Client: The target is a PqqD family protein from Sphingomonas: MSDVRVRRAPDLITAPLDDGAMIMDIAGGNFLELNRTAARIWDLLDTPNTVSGLCALMLDRYDVTPELCAAQIEAWMADMREQKLIVVEQD

The starting antibody Fv is: VH: EVQLQQSGAELVRPGASVKLSCTASGFTIKNKYMHWVKQRPEQGLEWIGRIYPKSSPIEYDPSFQGKATITADTSSNTAYLELSSLTSEDTAVYYCTRENQVFGLILDYWGQGTSVTVSS VL: DIQMTQSPASLSASVGETVTITCRASGNILNDLAWYQQKQGKSPQLLVYNANKLADGVPSRFSGSGSGTQYSLKINSLQPEDFGSYYCQHNRFFKPFTFGGGTKLEVK

Predicted structure:
Amino acid sequence: MSDVRVRRAPDLITAPLDDGAMIMDIAGGNFLELNRTAARIWDLLDTPNTVSGLCALMLDRYDVTPELCAAQIEAWMADMREQKLIVVEQD
Amino acid sequence: EVQLQQSGAELVRPGASVKLSCTASGFTIKNKYMHWVKQRPEQGLEWIGRIYPKSSPIEYDPSFQGKATITADTSSNTAYLELSSLTSEDTAVYYCTRENQVFGLILDYWGQGTSVTVSS
Amino acid sequence: DIQMTQSPASLSASVGETVTITCRASGNILNDLAWYQQKQGKSPQLLVYNANKLADGVPSRFSGSGSGTQYSLKINSLQPEDFGSYYCQHNRFFKPFTFGGGTKLEVK
């Protein structure tokens, strides 16, 4: 599966909401609201992680097959990278 | 500019098969879920299924299992919908659409639709 | 799987009126709901995501609300360009997508 490790982009502030999270882009002054599931994945990225690492954590909480979990998280990461909300990390 | 260009209208006979195409420009489908949606005349939207082209997991609504086959070709940046054993119930407009996940799982860009008419 | 029941199936209204369309989910969808507008002969377009967030370019006379299993789309001061069909869709992570049956909004 994907072995790319990602982390949250710098200069973002996260504010939790009751049913999601708010991401504030300090440099751009923009606000972005994540729904509950996206906010959960974002919260798990408090520590850098991979598709397989995030999927393992999500499978404990969600009724989903490992194959679909991995594909959905990988697609989420690709979209977040395109929006510059997460970045690739090398250890 | 993001665009989804679908193949042209189809007039087909019952029992035949048809393969519809949806070519993307302004983005690469490899890392995007691509969806297909059916709309029969005077009826609502019916979700058919989706594919993640990079790793090819495919999900179908149970009512389309065996009827629809979704594929993708990342080299041509094109998603496909094949419909088999056509009947009058397959007469519809078929839309392709792209999933965006930043704000939730929304369908943010739609193709123009392909009309399929099944007529004896 | 989650079923979406949308009401009314059709609605007649005049320009300037306020209308409300409802969507009921068979289980809690936690605000993972979008609304789409489809004008006659056109592709659907996103109006609302996350139950109550307007997509770019959508006029403020549109608003989404609700939680749990009950959701609504409200159109204040209806304009001529607002006539057409409206669909709700649940889009919860890891679950199949399901559209509501649609609401056709016609000029009275």

Consultant: Every structure and binding outcome here is predicted, and none is measured.

Client: Numbering each chain sequentially, light-chain Phe94 in CDR-L3 rests against target Met58, Tyr62, Val64, Cys69 and Gln72. I'm curious whether p.Phe94Asn leaves the target bound more firmly than the starting design does.

Consultant: No, far less firmly, by prediction. The mutant has no reliable placement, probably because a small polar amide suits this largely hydrophobic patch poorly. Phe94 stays.

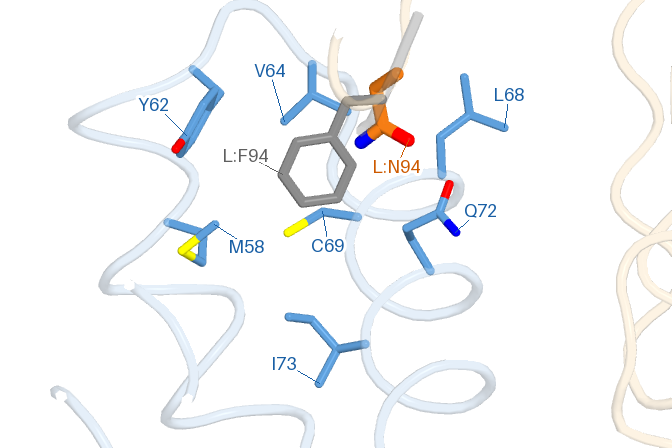
Light-chain p.Phe94Asn (old side chain gray, new orange) is shown near target Met58, Tyr62 and Val64 (blue). Here and below, any dashes link polar atoms that lie close in one sampled model; the text follows the consensus of the predictions, so the two can differ.

Client: Would light-chain p.Phe94Ile, at the same patch, bind less well than the incumbent, our best design so far?

Consultant: Yes, it is predicted to bind less well, so it is dropped. Its placement is also uncertain. Hydrophobicity alone seems insufficient without a broad ring.

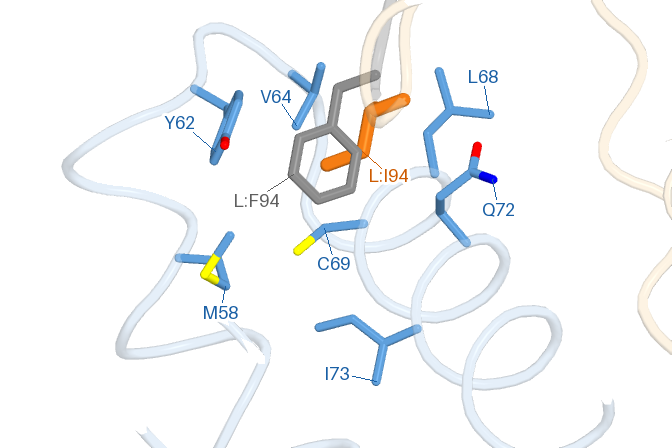
Light-chain p.Phe94Ile is shown with target Met58, Tyr62 and Val64.

Client: Heavy-chain Pro57 in CDR-H2 touches target Ala71. Is p.Pro57Thr a gain-of-affinity mutation?

Consultant: Yes, predicted affinity improves, making this the incumbent. Thr57 reaches target Leu68 as well as Ala71, and heavy-chain Tyr52 gains a hydrogen bond to target Glu74, though some packing elsewhere is lost. Removing proline may let the loop settle against this helix.

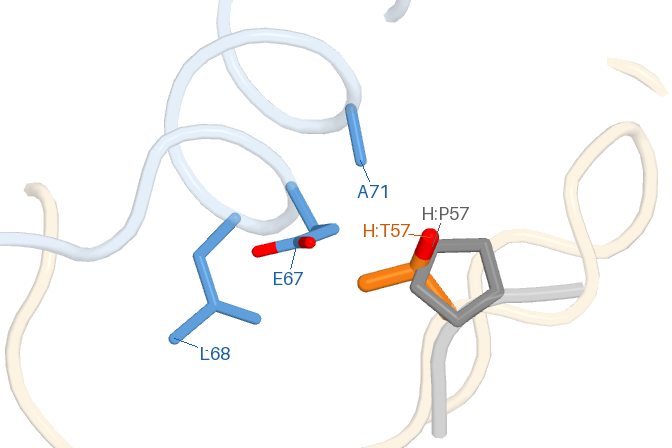
Heavy-chain p.Pro57Thr is shown with target Glu67, Leu68 and Ala71.

Client: Heavy-chain Leu105 in CDR-H3 contacts target Gln72, and light-chain Asp32 in CDR-L1 hydrogen-bonds to target Asn35. How would p.Leu105Lys with p.Asp32Lys change engagement?

Consultant: They greatly weaken modelled engagement, and neither is kept. Each lysine touches its predecessor's partner, but the bond to Asn35 disappears. That loss or the cost of burying positive charge could be responsible; the pair doesn't separate them.

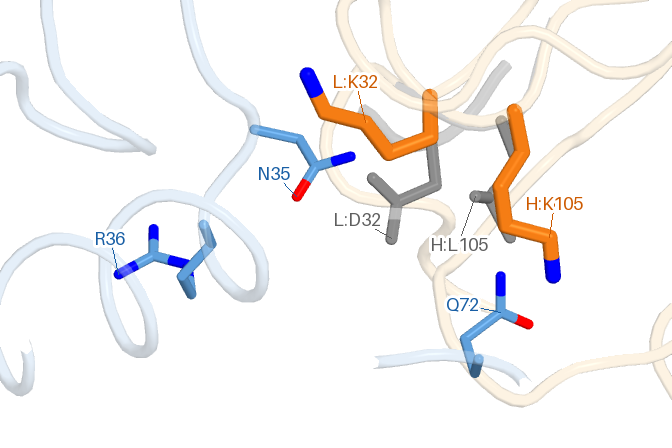
Heavy-chain p.Leu105Lys and light-chain p.Asp32Lys appear with target Asn35, Arg36 and Gln72.

Client: Heavy-chain Arg50 in CDR-H2 hydrogen-bonds to target Gln72. Does p.Arg50Glu hold the target more firmly than the incumbent?

Consultant: No, the predicted hold is far weaker, so Arg50 stays. No dependable pose emerges. Glutamate is shorter, reverses the charge and cannot donate a hydrogen bond, any of which might matter.

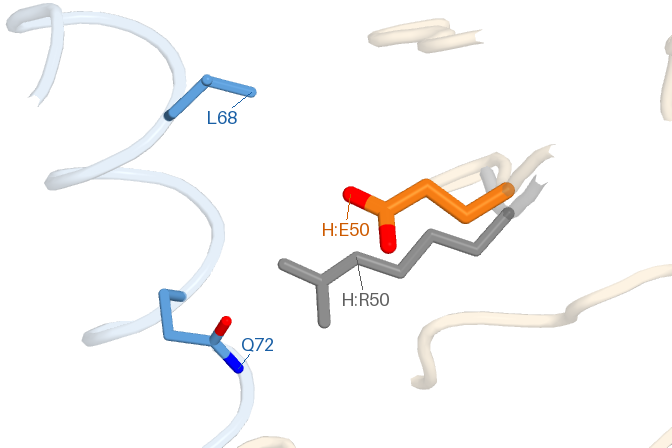
Heavy-chain p.Arg50Glu is laid onto the earlier design's pose beside target Leu68 and Gln72.

Client: Light-chain Phe93 lies against target Thr37, Ile41, Gln72 and Trp76, beside Phe94 on its hydrophobic patch. Would the p.Phe93Leu and p.Phe94Trp mutant bind less well?

Consultant: No, it is expected to bind about as well, and the incumbent stands. Leu93 retains only Thr37 and Gln72, while Trp94 keeps all of phenylalanine's partners. That patch apparently accepts a larger aromatic ring.

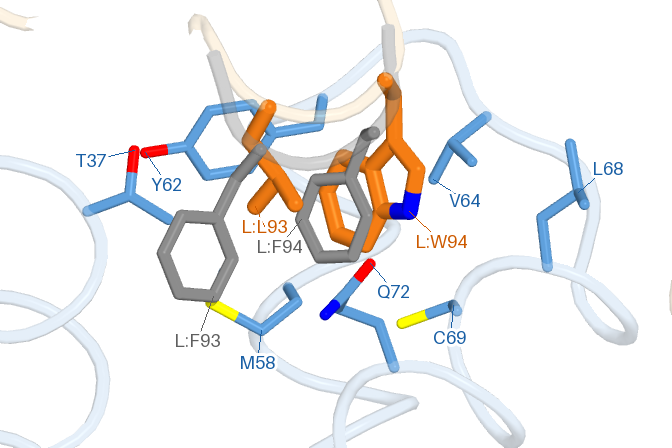
Light-chain p.Phe93Leu and p.Phe94Trp appear with target Thr37, Met58, Tyr62 and Gln72.

Client: Back at the contacts with target Gln72 and Asn35, does heavy-chain p.Leu105Pro with light-chain p.Asp32Gln gain affinity?

Consultant: No, computed affinity is essentially unchanged, so neither is adopted. Pro105 leaves Gln72 and only grazes Asn35, which Gln32 touches without a hydrogen bond. New bonds to the target backbone may compensate, from heavy-chain Phe103 to Asn35 and from light-chain Asn50 to Glu33.

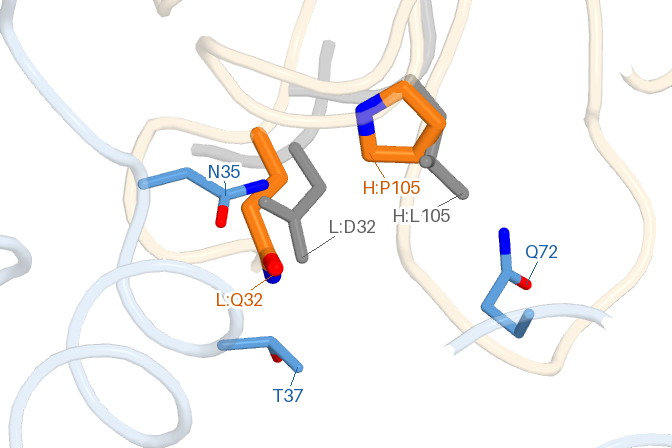
Heavy-chain p.Leu105Pro and light-chain p.Asp32Gln appear with target Asn35, Thr37 and Gln72.

Client: Heavy-chain Thr57 meets target Leu68 and Ala71, and light-chain Phe94 covers the hydrophobic patch. What would p.Thr57Val with p.Phe94Tyr do to engagement?

Consultant: Predicted engagement weakens, and both are dropped. Val57 adds target Glu67, but Tyr94 keeps only target Tyr62 and Val64. Its hydroxyl may be unwelcome in nonpolar surroundings, although valine could share the blame.

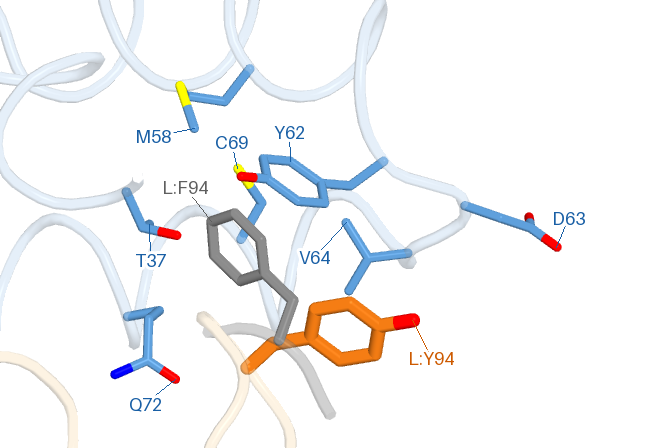
Light-chain p.Phe94Tyr is shown with target Met58, Tyr62 and Val64.

Client: Heavy-chain Lys54 in CDR-H2 forms a salt bridge with target Glu74, while light-chain Leu30 in CDR-L1 just brushes target Arg36. I wonder whether p.Lys54Asn with p.Leu30Gln gives a firmer hold.

Consultant: No, the modelled hold is about as firm, so the incumbent remains. Asn54 hydrogen-bonds to Glu74 and Gln30 leans on Arg36. A neutral polar partner for Glu74 seems adequate in this pairing.

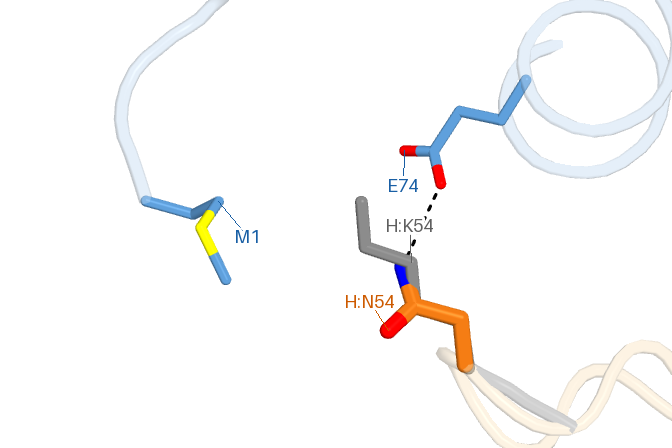
Heavy-chain p.Lys54Asn is shown with target Met1 and Glu74.

Client: Heavy-chain Gln101 in CDR-H3 hydrogen-bonds to target Gln72, touches Ala75 and Trp76, and bonds through its backbone to Asp79. Light-chain Phe93 also meets Gln72 and Trp76. Would p.Gln101Tyr with p.Phe93Tyr bind less well?

Consultant: Yes, far less well in the prediction, and neither is kept. The mutant cannot be placed with confidence. Extra bulk and hydroxyls may crowd the area around target Gln72 and Trp76.

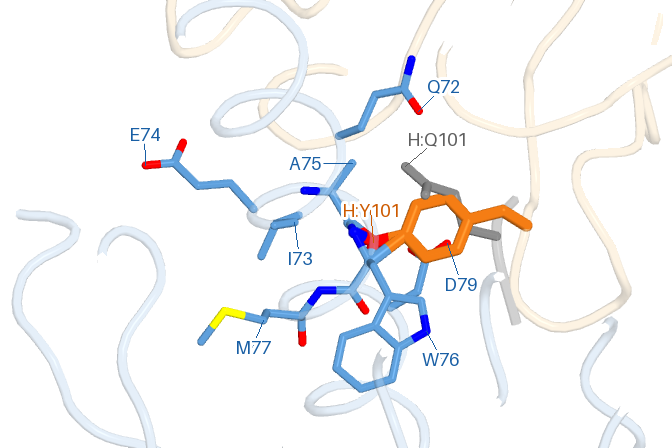
Heavy-chain p.Gln101Tyr is shown with target Gln72, Ala75, Trp76 and Asp79.

Client: In CDR-L2, light-chain Asn50 skims target Glu33, Leu34 and Asn35, and light-chain Lys53 makes a salt bridge with Glu33. Does p.Asn50Lys with p.Lys53Ile raise affinity?

Consultant: No, predicted affinity stays about level, and the incumbent holds. Lys50 lies along that stretch and forms salt bridges with target Asp19 and Glu33, while Ile53 merely touches Glu33. The charge has effectively moved, and the cost of shedding water may offset its added contacts.

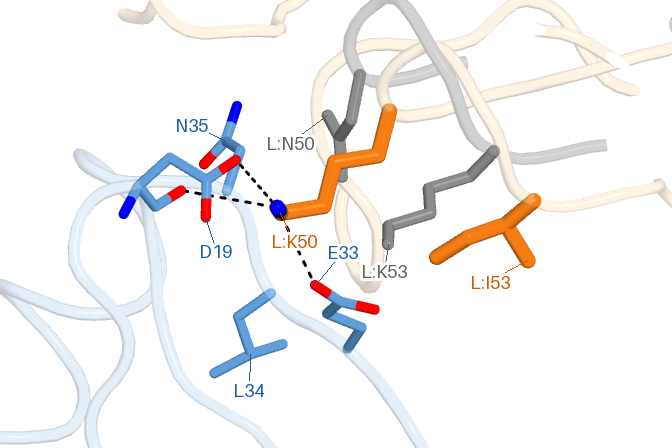
Light-chain p.Asn50Lys and p.Lys53Ile appear with target Asp19, Glu33, Leu34 and Asn35.

Client: How would heavy-chain p.Arg50Gln, replacing the arginine bonded to target Gln72, change engagement?

Consultant: It sharply weakens computed engagement, so Arg50 stays. There is no trustworthy pose. Since a neutral residue also fares badly, arginine's reach or positive charge probably matters.

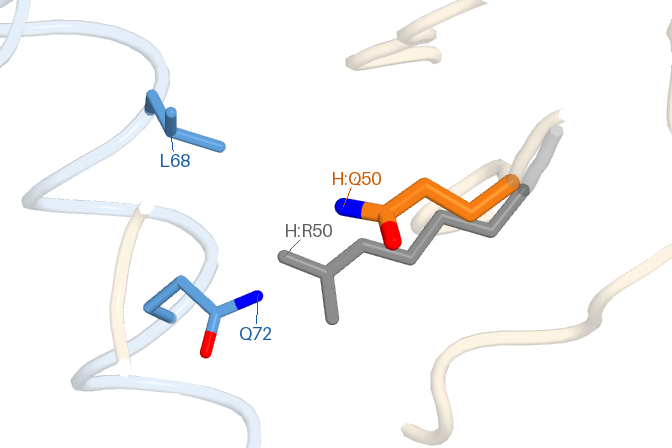
Heavy-chain p.Arg50Gln is shown with target Leu68 and Gln72.

Client: Heavy-chain Tyr52 in CDR-H2 covers target Ala71, Glu74 and Ala75, hydrogen-bonding to Glu74. Light-chain Leu30 hardly reaches target Arg36. Does p.Tyr52Phe with p.Leu30Tyr leave the target bound more firmly?

Consultant: Yes, more firmly by prediction, and both join the incumbent. Phe52 keeps the packing without the hydrogen bond, Tyr30 rests against Arg36, and heavy-chain Lys54 regains close contact with Glu74. Aromatic rings pair well with arginine, which may help, but neither mutation can be credited alone.

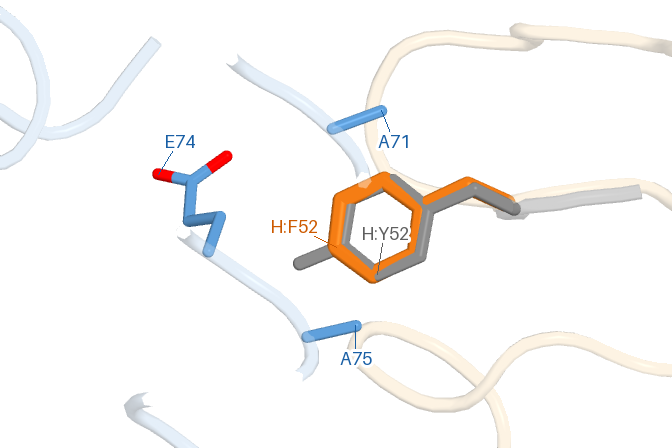
Heavy-chain p.Tyr52Phe is shown with target Ala71, Glu74 and Ala75.

Client: Heavy-chain Asn31 in CDR-H1 touches target Ala78, and heavy-chain Gln101 contacts target Gln72, Ala75, Trp76 and Asp79. Would p.Asn31Tyr with p.Gln101Ser bind less well than the incumbent?

Consultant: No, it is predicted to bind better and becomes the incumbent. Tyr31 spans target Glu74 and Ala78. Ser101 gives up Gln72 and Ala75 but adds a side-chain hydrogen bond to Asp79, and heavy-chain Phe103 gains a backbone bond with target Asn35. Broader helix coverage, an easier fit for CDR-H3, or both may explain it.

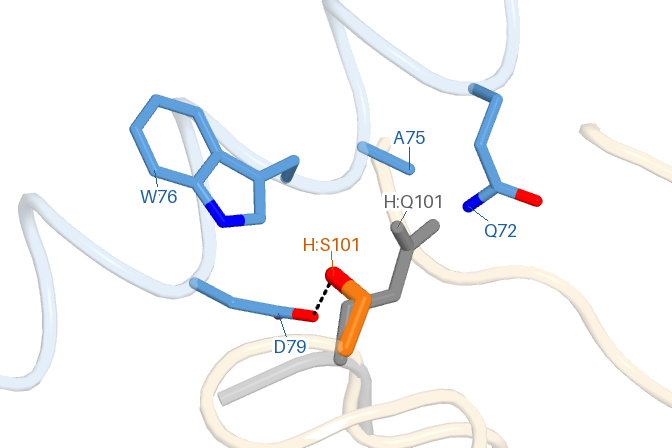
Heavy-chain p.Gln101Ser is shown with target Gln72, Ala75, Trp76 and Asp79.

Client: Heavy-chain Lys54 pairs with target Glu74, and heavy-chain Gly104 in CDR-H3 lightly contacts target Asn35. Does p.Lys54Met with p.Gly104Leu improve affinity?

Consultant: No, predicted affinity falls steeply, and both are discarded. The pose shifts, putting Met54 on target Ala78 and Leu104 on target Glu33 and Leu34. Salt bridges to target Glu74 and Glu82 vanish, and heavy-chain Tyr33 leaves target Ala71 and Gln72. The lost charge or the bulk replacing glycine may displace the antibody.

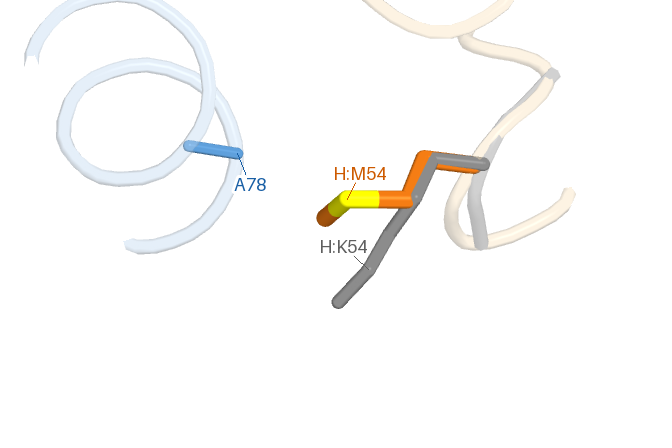
Heavy-chain p.Lys54Met appears near target Ala78, with the old binder laid onto the new pose.

Client: Which design is best overall?

Consultant: The one with heavy-chain p.Asn31Tyr, p.Tyr52Phe, p.Pro57Thr and p.Gln101Ser plus light-chain p.Leu30Tyr. It has a confidently modelled interface and is predicted to bind far better than the start.

Its sequence is: VH: EVQLQQSGAELVRPGASVKLSCTASGFTIKYKYMHWVKQRPEQGLEWIGRIFPKSSTIEYDPSFQGKATITADTSSNTAYLELSSLTSEDTAVYYCTRENSVFGLILDYWGQGTSVTVSS VL: DIQMTQSPASLSASVGETVTITCRASGNIYNDLAWYQQKQGKSPQLLVYNANKLADGVPSRFSGSGSGTQYSLKINSLQPEDFGSYYCQHNRFFKPFTFGGGTKLEVK

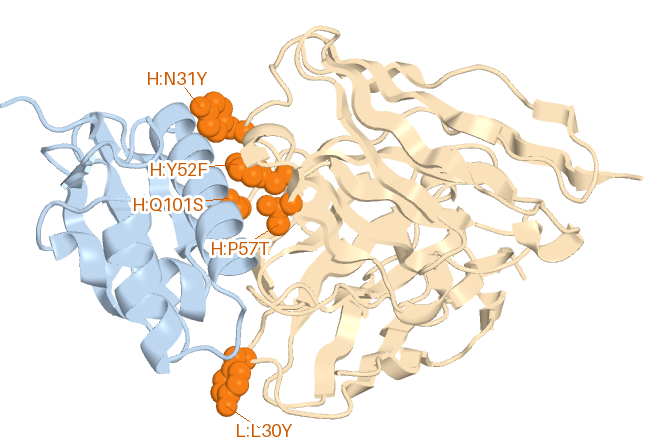
The final complex shows the target in pale blue, the binder in pale orange and the changed side chains as orange spheres.

Client: What does this target want from a binder?

Consultant: The predictions favor a large, mostly nonpolar ring at light-chain 94, against target Met58, Tyr62 and Val64, and arginine at heavy-chain 50, bonded to target Gln72. Along that target helix they favor heavy-chain Thr57 and, with evidence only from paired mutations, aromatics at heavy-chain 31 and 52 and a small polar residue at 101. Heavy-chain Lys32 and Lys54 complement the helix's acidic residues, while light-chain Tyr30, also from a pair, covers target Arg36.

They disfavor asparagine or isoleucine at light-chain 94, and glutamate or glutamine at heavy-chain 50. Paired mutants also caution against tyrosine at light-chain 93 or 94 or heavy-chain 101, lysines at heavy-chain 105 and light-chain 32, and enlarging heavy-chain Gly104 while removing the charge of heavy-chain Lys54.